# A helical minibinder on an Ordospora HscB-like chaperone

The target was an HscB-like chaperone from Ordospora, possibly a single domain of the protein. Its site was largely helical, with a hydrophobic surface, a neighboring loop and charged borders. The binder, a 64-residue miniprotein, met it with two helices.

Target sequence: MASPSKHFDVFGLHPTFNIDQHKLKKQYHELSKIFHPDLQRGSSTAQTRMDEINKAYSILKDDFSRAKYLNNLEPLSVSQEFLIEMLDYEDAISNITSSHQEQTIRNDLLQRIDQCKYNYSNAEYLSKWAYYERLIKILDESKITMQQ

Starting binder: MRRRRSDDDDDDADEAFERIMSAARALRKVLKNNKGGPKGDKKIEKLLKKLQQYMYKFFLYANN

In silico complex, binder last:
């Protein structure tokens, strides 16, 4: 299959995981100014271009989405052992009673995500990465509930 | 006809994740009880099939 370059081409970037995030953001803003709906009222070509720009940006700005796009991998399963680990994290999150416990769990999950980033082309790490990201989301929601 | 992007996909990914965790909790309970035999093995098999289906959905919707 052809390598995934289409979204990178929108921003003049080489297809790679380690991209210049500053250049990506700058190019997105410049293209958004050119194809802004208010300045291109009634132009179907401009709207199509803006939709393309927004989709490419949404995929490339996020590390996980960018890695997944680059690898073009088949759906993957994770091991039973890994799922038990995920349950242990979920249980630990539900038992948080202090900011120290929250920060400890958060730092551990972020370290696991960093390991996945270093191995972004490995299917097993890419699959695990999705789960760690969701645990961070759950941790964030738990922090919000605790503050309310 | 076209599936709506981000909000629907994120909601579907959340649902798949919750179903994965629910099935994983059931699996953990069965494995801790570790009774062996045809009923235990069949229950484990059924849970693993559910997990595979939900994991496929989770990965699909997490891919924008």
């Amino acid at each position: 299959m052809a390598s995934p370059s289409k979204h990178f081409d929108v921003f003049g970037l080489h297809p790679t995981f380690n991209i210049d995030q500053h250049k990506l953001k700058k190019q997105y803003h410049e293209l958004s100014k050119i194809f802004h709906p208010d300045l291109q009222r009634g132009s179907s070509t401009a709207q199509t271009r803006m939709d393309e720009i927004n989709k490419a940006y949404s995929i490339l700005k996020d590390d996980f989405s960018r890695a997944k796009y680059l690898n073009n991998l088949e759906p993957l399963s994770v091991s039973q052992e890994f799922l038990i680990e995920m349950l242990d994290y979920e249980d630990a999150i539900s038992n948080i009673t202090s900011s120290h416990q929250e920060q400890t769990i958060r730092n551990d999950l972020l370290q696991r995500i960093d390991q996945c980033k270093y191995n972004y082309s490995n299917a097993e790490y890419l699959s695990k990465w999705a789960y760690y990201e969701r645990l961070i989301k759950i941790l964030d929601e738990s922090k919000i509930t605790m503050q309310q | 006809m076209r599936r709506r992007r981000s909000d629907d996909d994120d909601d579907d990914a959340d649902e798949a994740f919750e179903r994965i965790m629910s099935a994983a909790r059931a699996l953990r309970k069965v494995l801790k009880n570790n009774k062996g035999g045809p009923k235990g093995d069949k229950k484990i098999e059924k849970l693993l099939k559910k997990l595979q289906q939900y994991m496929y959905k989770f990965f699909l919707y997490a891919n924008n």

Nothing was measured in an assay; all structures and binding outcomes were computational predictions. Each design was compared with the parent sequence, meaning the best design up to that point. Substitutions always refer to the binder.

## The basic patch and the hydrophobic center

Our calculations indicated that D14Y with L48Q favored complex formation. On helix 1, D14 had formed salt bridges with target R134 and K137, whereas tyrosine only brushed R134. On helix 2, glutamine retained little of the leucine's packing against target Q80. These thinner contacts did not explain the gain, but the pair entered the parent sequence.

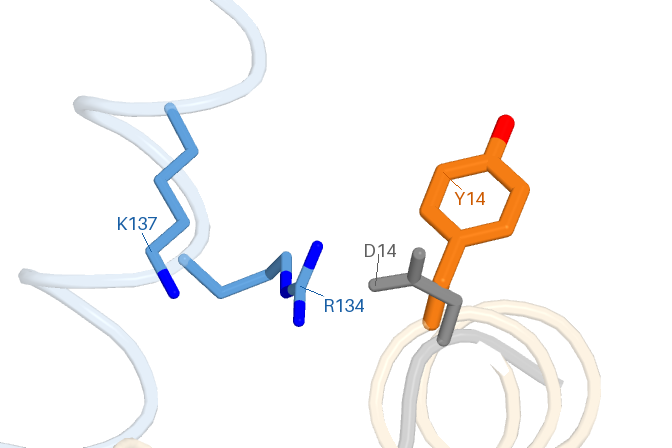
D14Y near target R134 and K137, with the old side chain gray, the new one orange and target residues blue. Only one of the repeated predictions is pictured each time, with dashes for its possible hydrogen bonds; a bond that most other predictions lack is treated as absent in the text.

Our model estimated that F17H with A24P greatly diminished binding. F17 had rested on target Y131, R134 and I138, and A24 on L83 and L87; the variant could not be placed reliably. Histidine is more polar than phenylalanine and proline interrupts helical hydrogen bonding, so either could have unsettled helix 1.

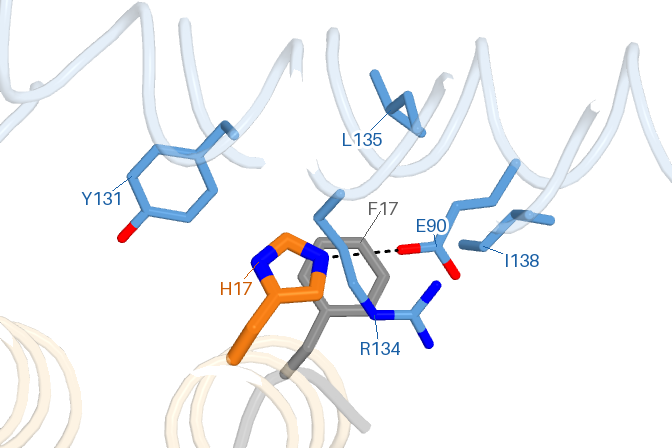
F17H with target E90, Y131, R134, L135 and I138.

Judged against the parent sequence, R3Y with F58M conferred much weaker predicted binding. Loop position 3 had no lasting target contact either way. On helix 2, methionine preserved F58's packing on target A130 and Y131 but not on R134. Methionine's flexibility may have suited that surface poorly, although so modest a contact change hardly explained the size of the loss.

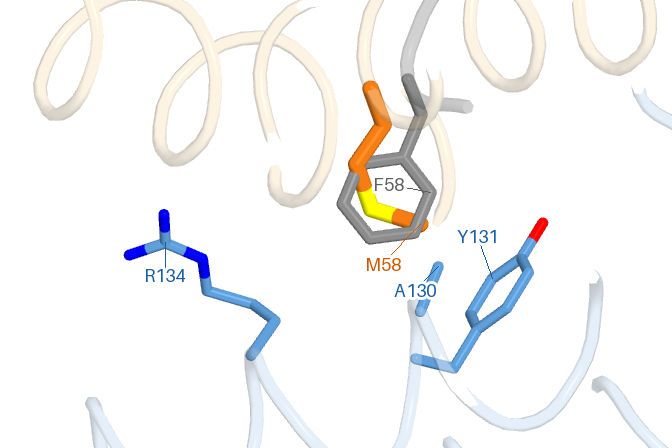
F58M with target A130, Y131 and R134.

The design combining A13D and F59V was computed to be worse than its parent. D13 gained a salt bridge to target R134, while binder D10 lost its bridges to R134 and K137. V59 kept a backbone hydrogen bond to target K68 and packed on L76 and S127, but gave up the ring's packing on F64, K68, P75 and L126. Competition between the aspartates and a smaller hydrophobic footprint were both plausible causes.

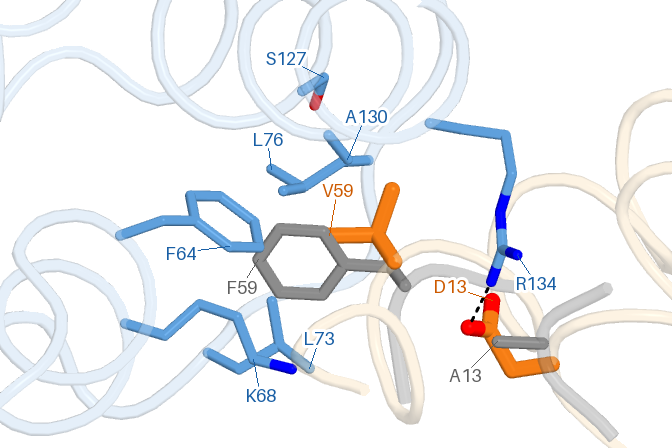
F59V and A13D with target F64, K68, L73, L76, S127, A130 and R134.

With I20E and L51P, the modelled interaction was severely undermined. E20 still lay against target Y131 and added a hydrogen bond to it, and P51 still met L83. Binder Q52 gained contact with target S77, but M55 left V78 and D10 lost its salt bridges. A charge in hydrophobic surroundings and a proline within helix 2 probably outweighed the new contacts.

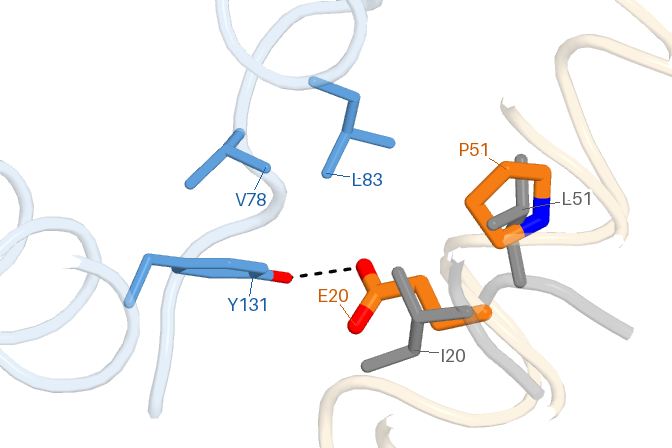
I20E and L51P with target V78, L83 and Y131.

A13V with L51M was predicted to be unfavorable. Valine pressed against target R134, which alanine had only grazed, and methionine met L83 as leucine had. Binder D10 again lost its bridge to R134, suggesting that a larger residue at 13 could disturb this pairing.

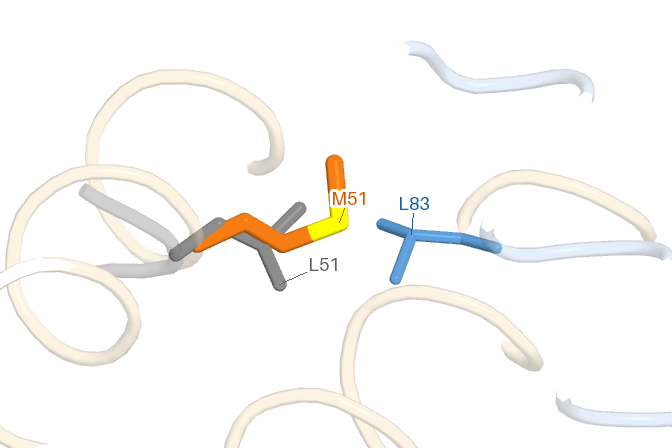
L51M beside target L83.

## The binder's C-terminal end and its polar partners

Our calculations indicated that F59Y with A62E favored complex formation. Tyrosine kept the phenylalanine's packing on target F64, K68, P75, L126 and S127. In the terminal loop, E62 retained alanine's backbone hydrogen bond to target K68, added packing on F64, A130 and R134, and formed salt bridges with R134 and K137. A long acidic side chain suited this basic patch and was the likelier contributor, though it was not tested alone. Both substitutions were carried forward.

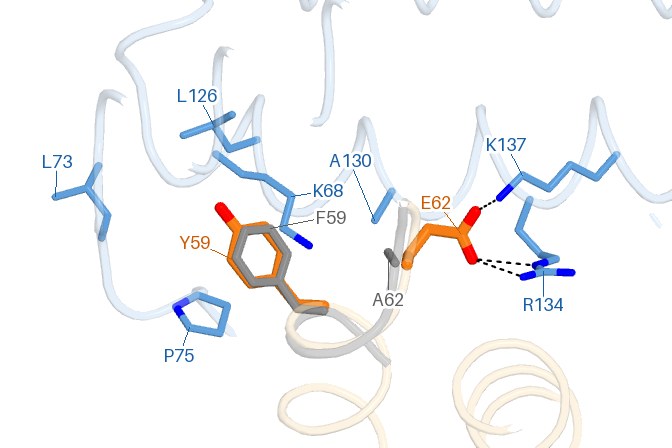
F59Y and A62E with target K68, L73, P75, L126, A130, R134 and K137.

Our model estimated that L31Q with N63G boosted binding. On helix 1, Q31 hydrogen-bonded to target Q80, an amide that leucine had scarcely reached. G63 kept the backbone bond to target S65 while shedding asparagine's contacts with target D62, F64 and K137. Binder I20 also gained packing on target L83, and R25 a salt bridge to D91. Amide pairing or a more accommodating loop may have helped, and this design became the parent sequence.

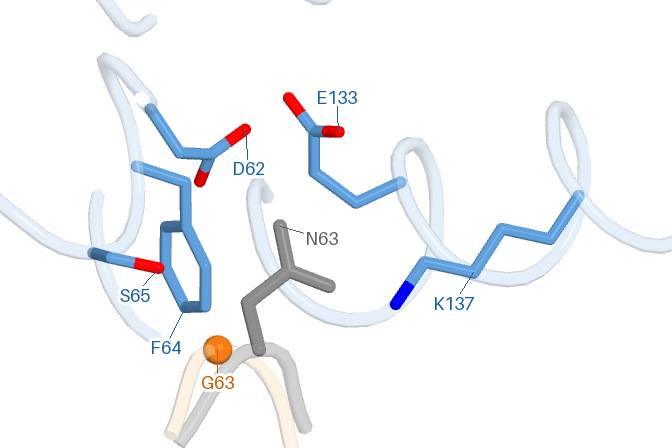
N63G with target D62, F64, S65, E133 and K137.

Judged against that parent, D10G with E62D conferred far weaker predicted binding. Glycine abolished D10's salt bridges to target R134 and K137. Binder D62 still paired with R134 and held the K68 backbone bond, but lost K137 and the glutamate's packing; Y59 also left target S127. The acidic grip on the basic patch had apparently been loosened from both sides.

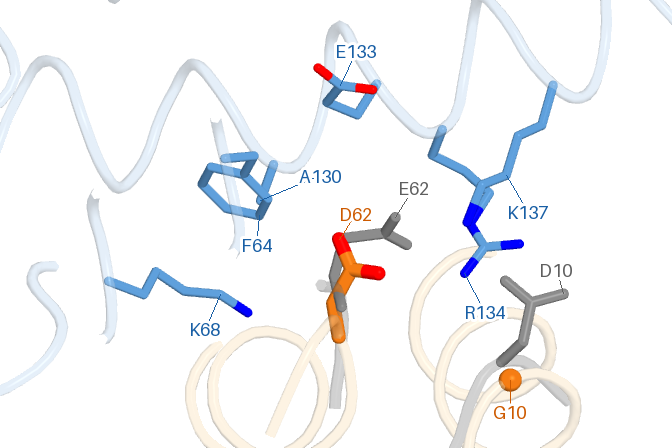
E62D and D10G with target F64, K68, A130, E133, R134 and K137.

## Along helix 1 and the edges of the site

R5E with R28L was computed to be about equivalent to the parent sequence, which was retained. Loop position 5 made no persistent target contact in either form. L28 packed on target Q80 and I84, which arginine had only skimmed, but binder L27 lost Q80, so one contact may simply have replaced another.

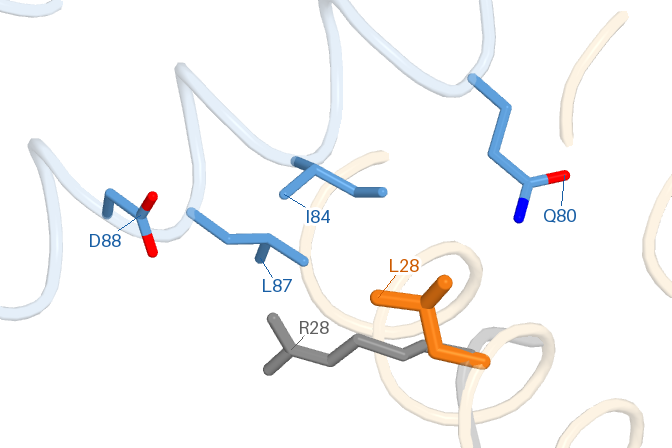
R28L with target Q80, I84, L87 and D88.

With D11L and Y14A, the modelled interaction was essentially undisturbed. Neither residue at 11 engaged the target, and binder R3 gained a salt bridge to target D51. Y14 had by then settled on target R134 and I138, while alanine only grazed R134, suggesting that the ring was dispensable.

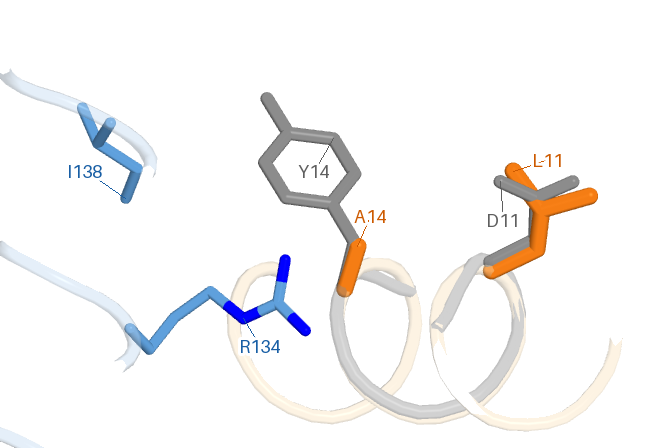
Y14A and D11L with target R134 and I138.

A24T with Q52E had no clear predicted effect. Threonine met target L83 and I84 instead of L83 and L87, and position 52 remained at the fringe of S77. Binder R25 lost its bridge to target E90, and M55 its packing on V78 and L83, with little apparent cost.

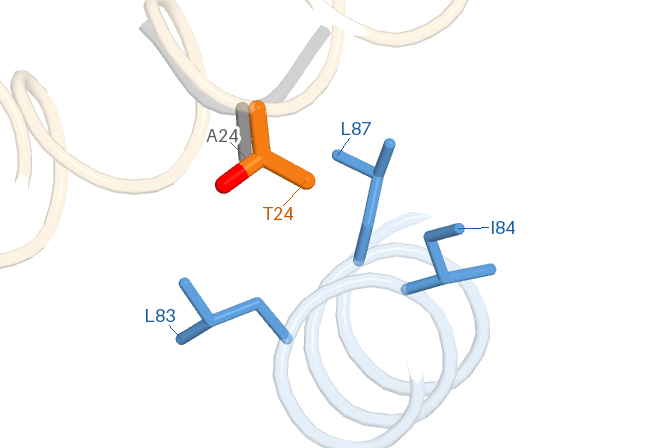
A24T with target L83, I84 and L87.

Our calculations indicated that Y14A with L51I was roughly neutral toward complex formation. Alanine again gave up the packing on target R134 and I138, and isoleucine reached L83 only lightly. Neither close contact seemed essential.

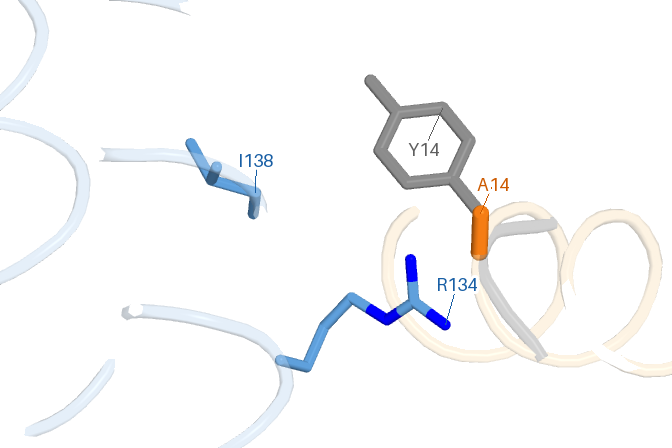
Y14A beside target R134 and I138.

Our model estimated that L27I with L60M left binding about unchanged. I27 drew back from target Q80, while M60 brushed P75 as well as the K68 that leucine had skimmed. Such conservative exchanges at the rim probably altered little buried surface.

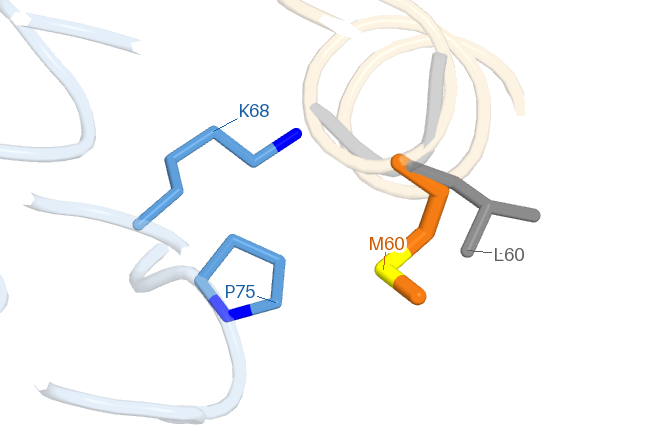
L60M with target K68 and P75.

Judged against the parent sequence, E18G with A24G conferred no appreciable change in predicted binding. G18 removed a negative charge near target E90, while G24 loosened contact with L83 and L87. Binder Y14 also lost target I138, and I20 and M55 lost L83. Relief of repulsion may have offset the poorer packing.

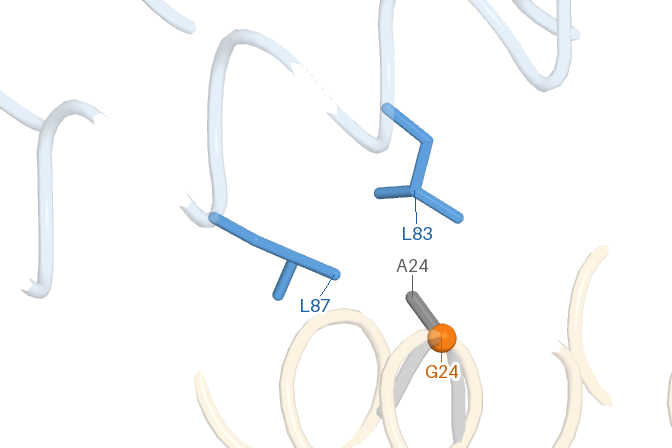
A24G with target L83 and L87.

## Helix 2 and the target loop

E18D with F58P was computed to be far worse than the parent sequence. The binder shifted: P58 met target L76 instead of A130, Y131 and R134, and D18 paired with R134, whereas E18 had sat near E90. Other new contacts formed, but D10 lost its salt bridges. Proline probably distorted helix 2 while removing its ring from the site.

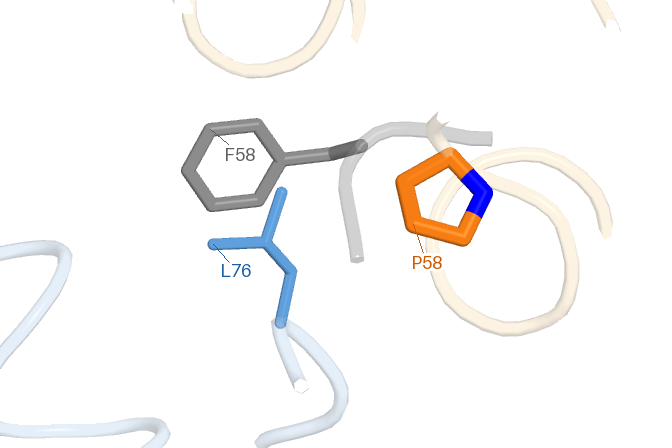
F58P near target L76, with the old binder laid onto the new pose.

With M55F and Y56N, the modelled interaction remained about as strong. F55 kept target S77 and exchanged V78 and L83 for P75, S127 and Y131, while N56 abandoned the tyrosine's contact with P75. The new ring may have compensated for the one removed.

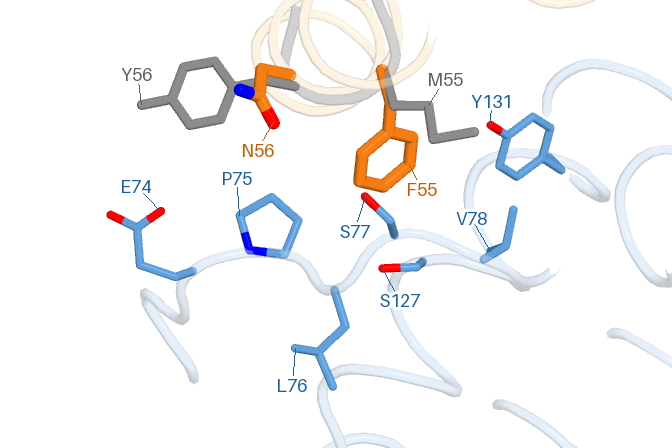
M55F and Y56N with target E74, P75, L76, S77, V78, S127 and Y131.

Q31E with Y59L had little predicted effect. E31 preserved the hydrogen bond to target Q80. L59 retained the K68 backbone bond and packing on P75 and S127, but lost packing on F64, K68 and L126. An aromatic ring therefore seemed optional here, at least in this parent.

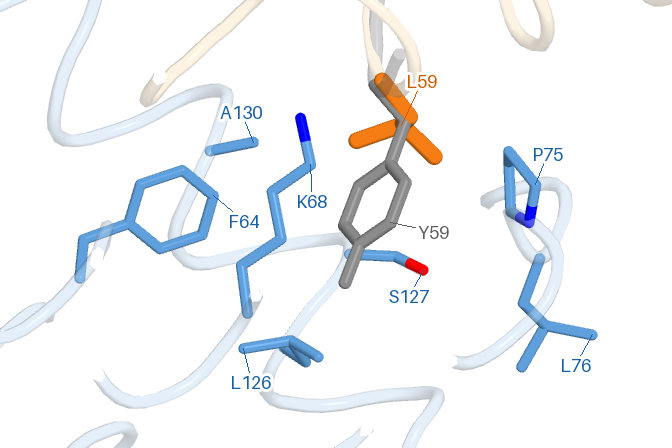
Y59L with target F64, K68, P75, L76, L126, S127 and A130.

Our calculations indicated that M55E with F58L was about neutral toward complex formation. E55 traded packing on target V78 and L83 for hydrogen bonds to S77 and Y131, and binder E62 and N64 gained contacts with target E133 and S65, respectively. L58 met A130 and Y131 but not R134, just as methionine had. Losing R134 alone thus seemed insufficient to explain that earlier decline; side-chain shape or the accompanying substitutions may have mattered.

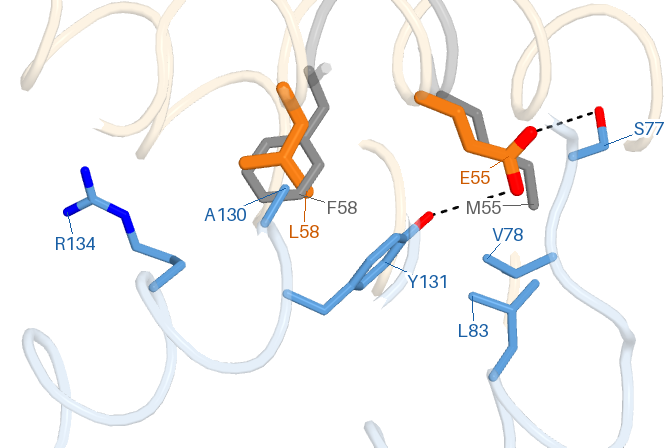
M55E and F58L with target S77, V78, L83, A130, Y131 and R134.

## The assembled interface

The best design carried D14Y, L31Q, L48Q, F59Y, A62E and N63G. Its interface was modelled with confidence, and its predicted binding far surpassed that of the starting design.

Final binder: MRRRRSDDDDDDAYEAFERIMSAARALRKVQKNNKGGPKGDKKIEKLQKKLQQYMYKFYLYEGN

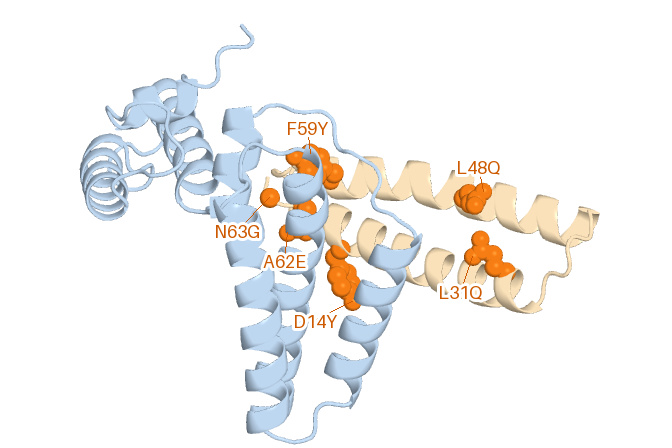
The whole final complex, with the target pale blue, the binder pale orange and side chains differing from the start shown as orange spheres.

Although paired substitutions left individual contributions uncertain, the predictions favored acidic residues facing target R134 and K137: aspartate at binder position 10 and the longer glutamate at 62, with a small alanine at 13. They favored a hydrophobic center in which F17, I20, M21 and F58 covered the surface around target L83, L87 and Y131. Position 58 accepted leucine alongside M55E, and 59 accepted an aromatic residue or leucine against the target loop. Around this center lay backbone bonds to target K68 and S65, a hydrogen-bonding side chain at 31 facing Q80, and R25 paired with target E90 and D91.

Binder positions 14, 24, 28, 55 and 56 tolerated some variety. The predictions argued against proline within either helix, polar or charged replacements at 17 and 20, methionine at 58, valine at 59, and changes that weakened the acidic hold on R134 and K137.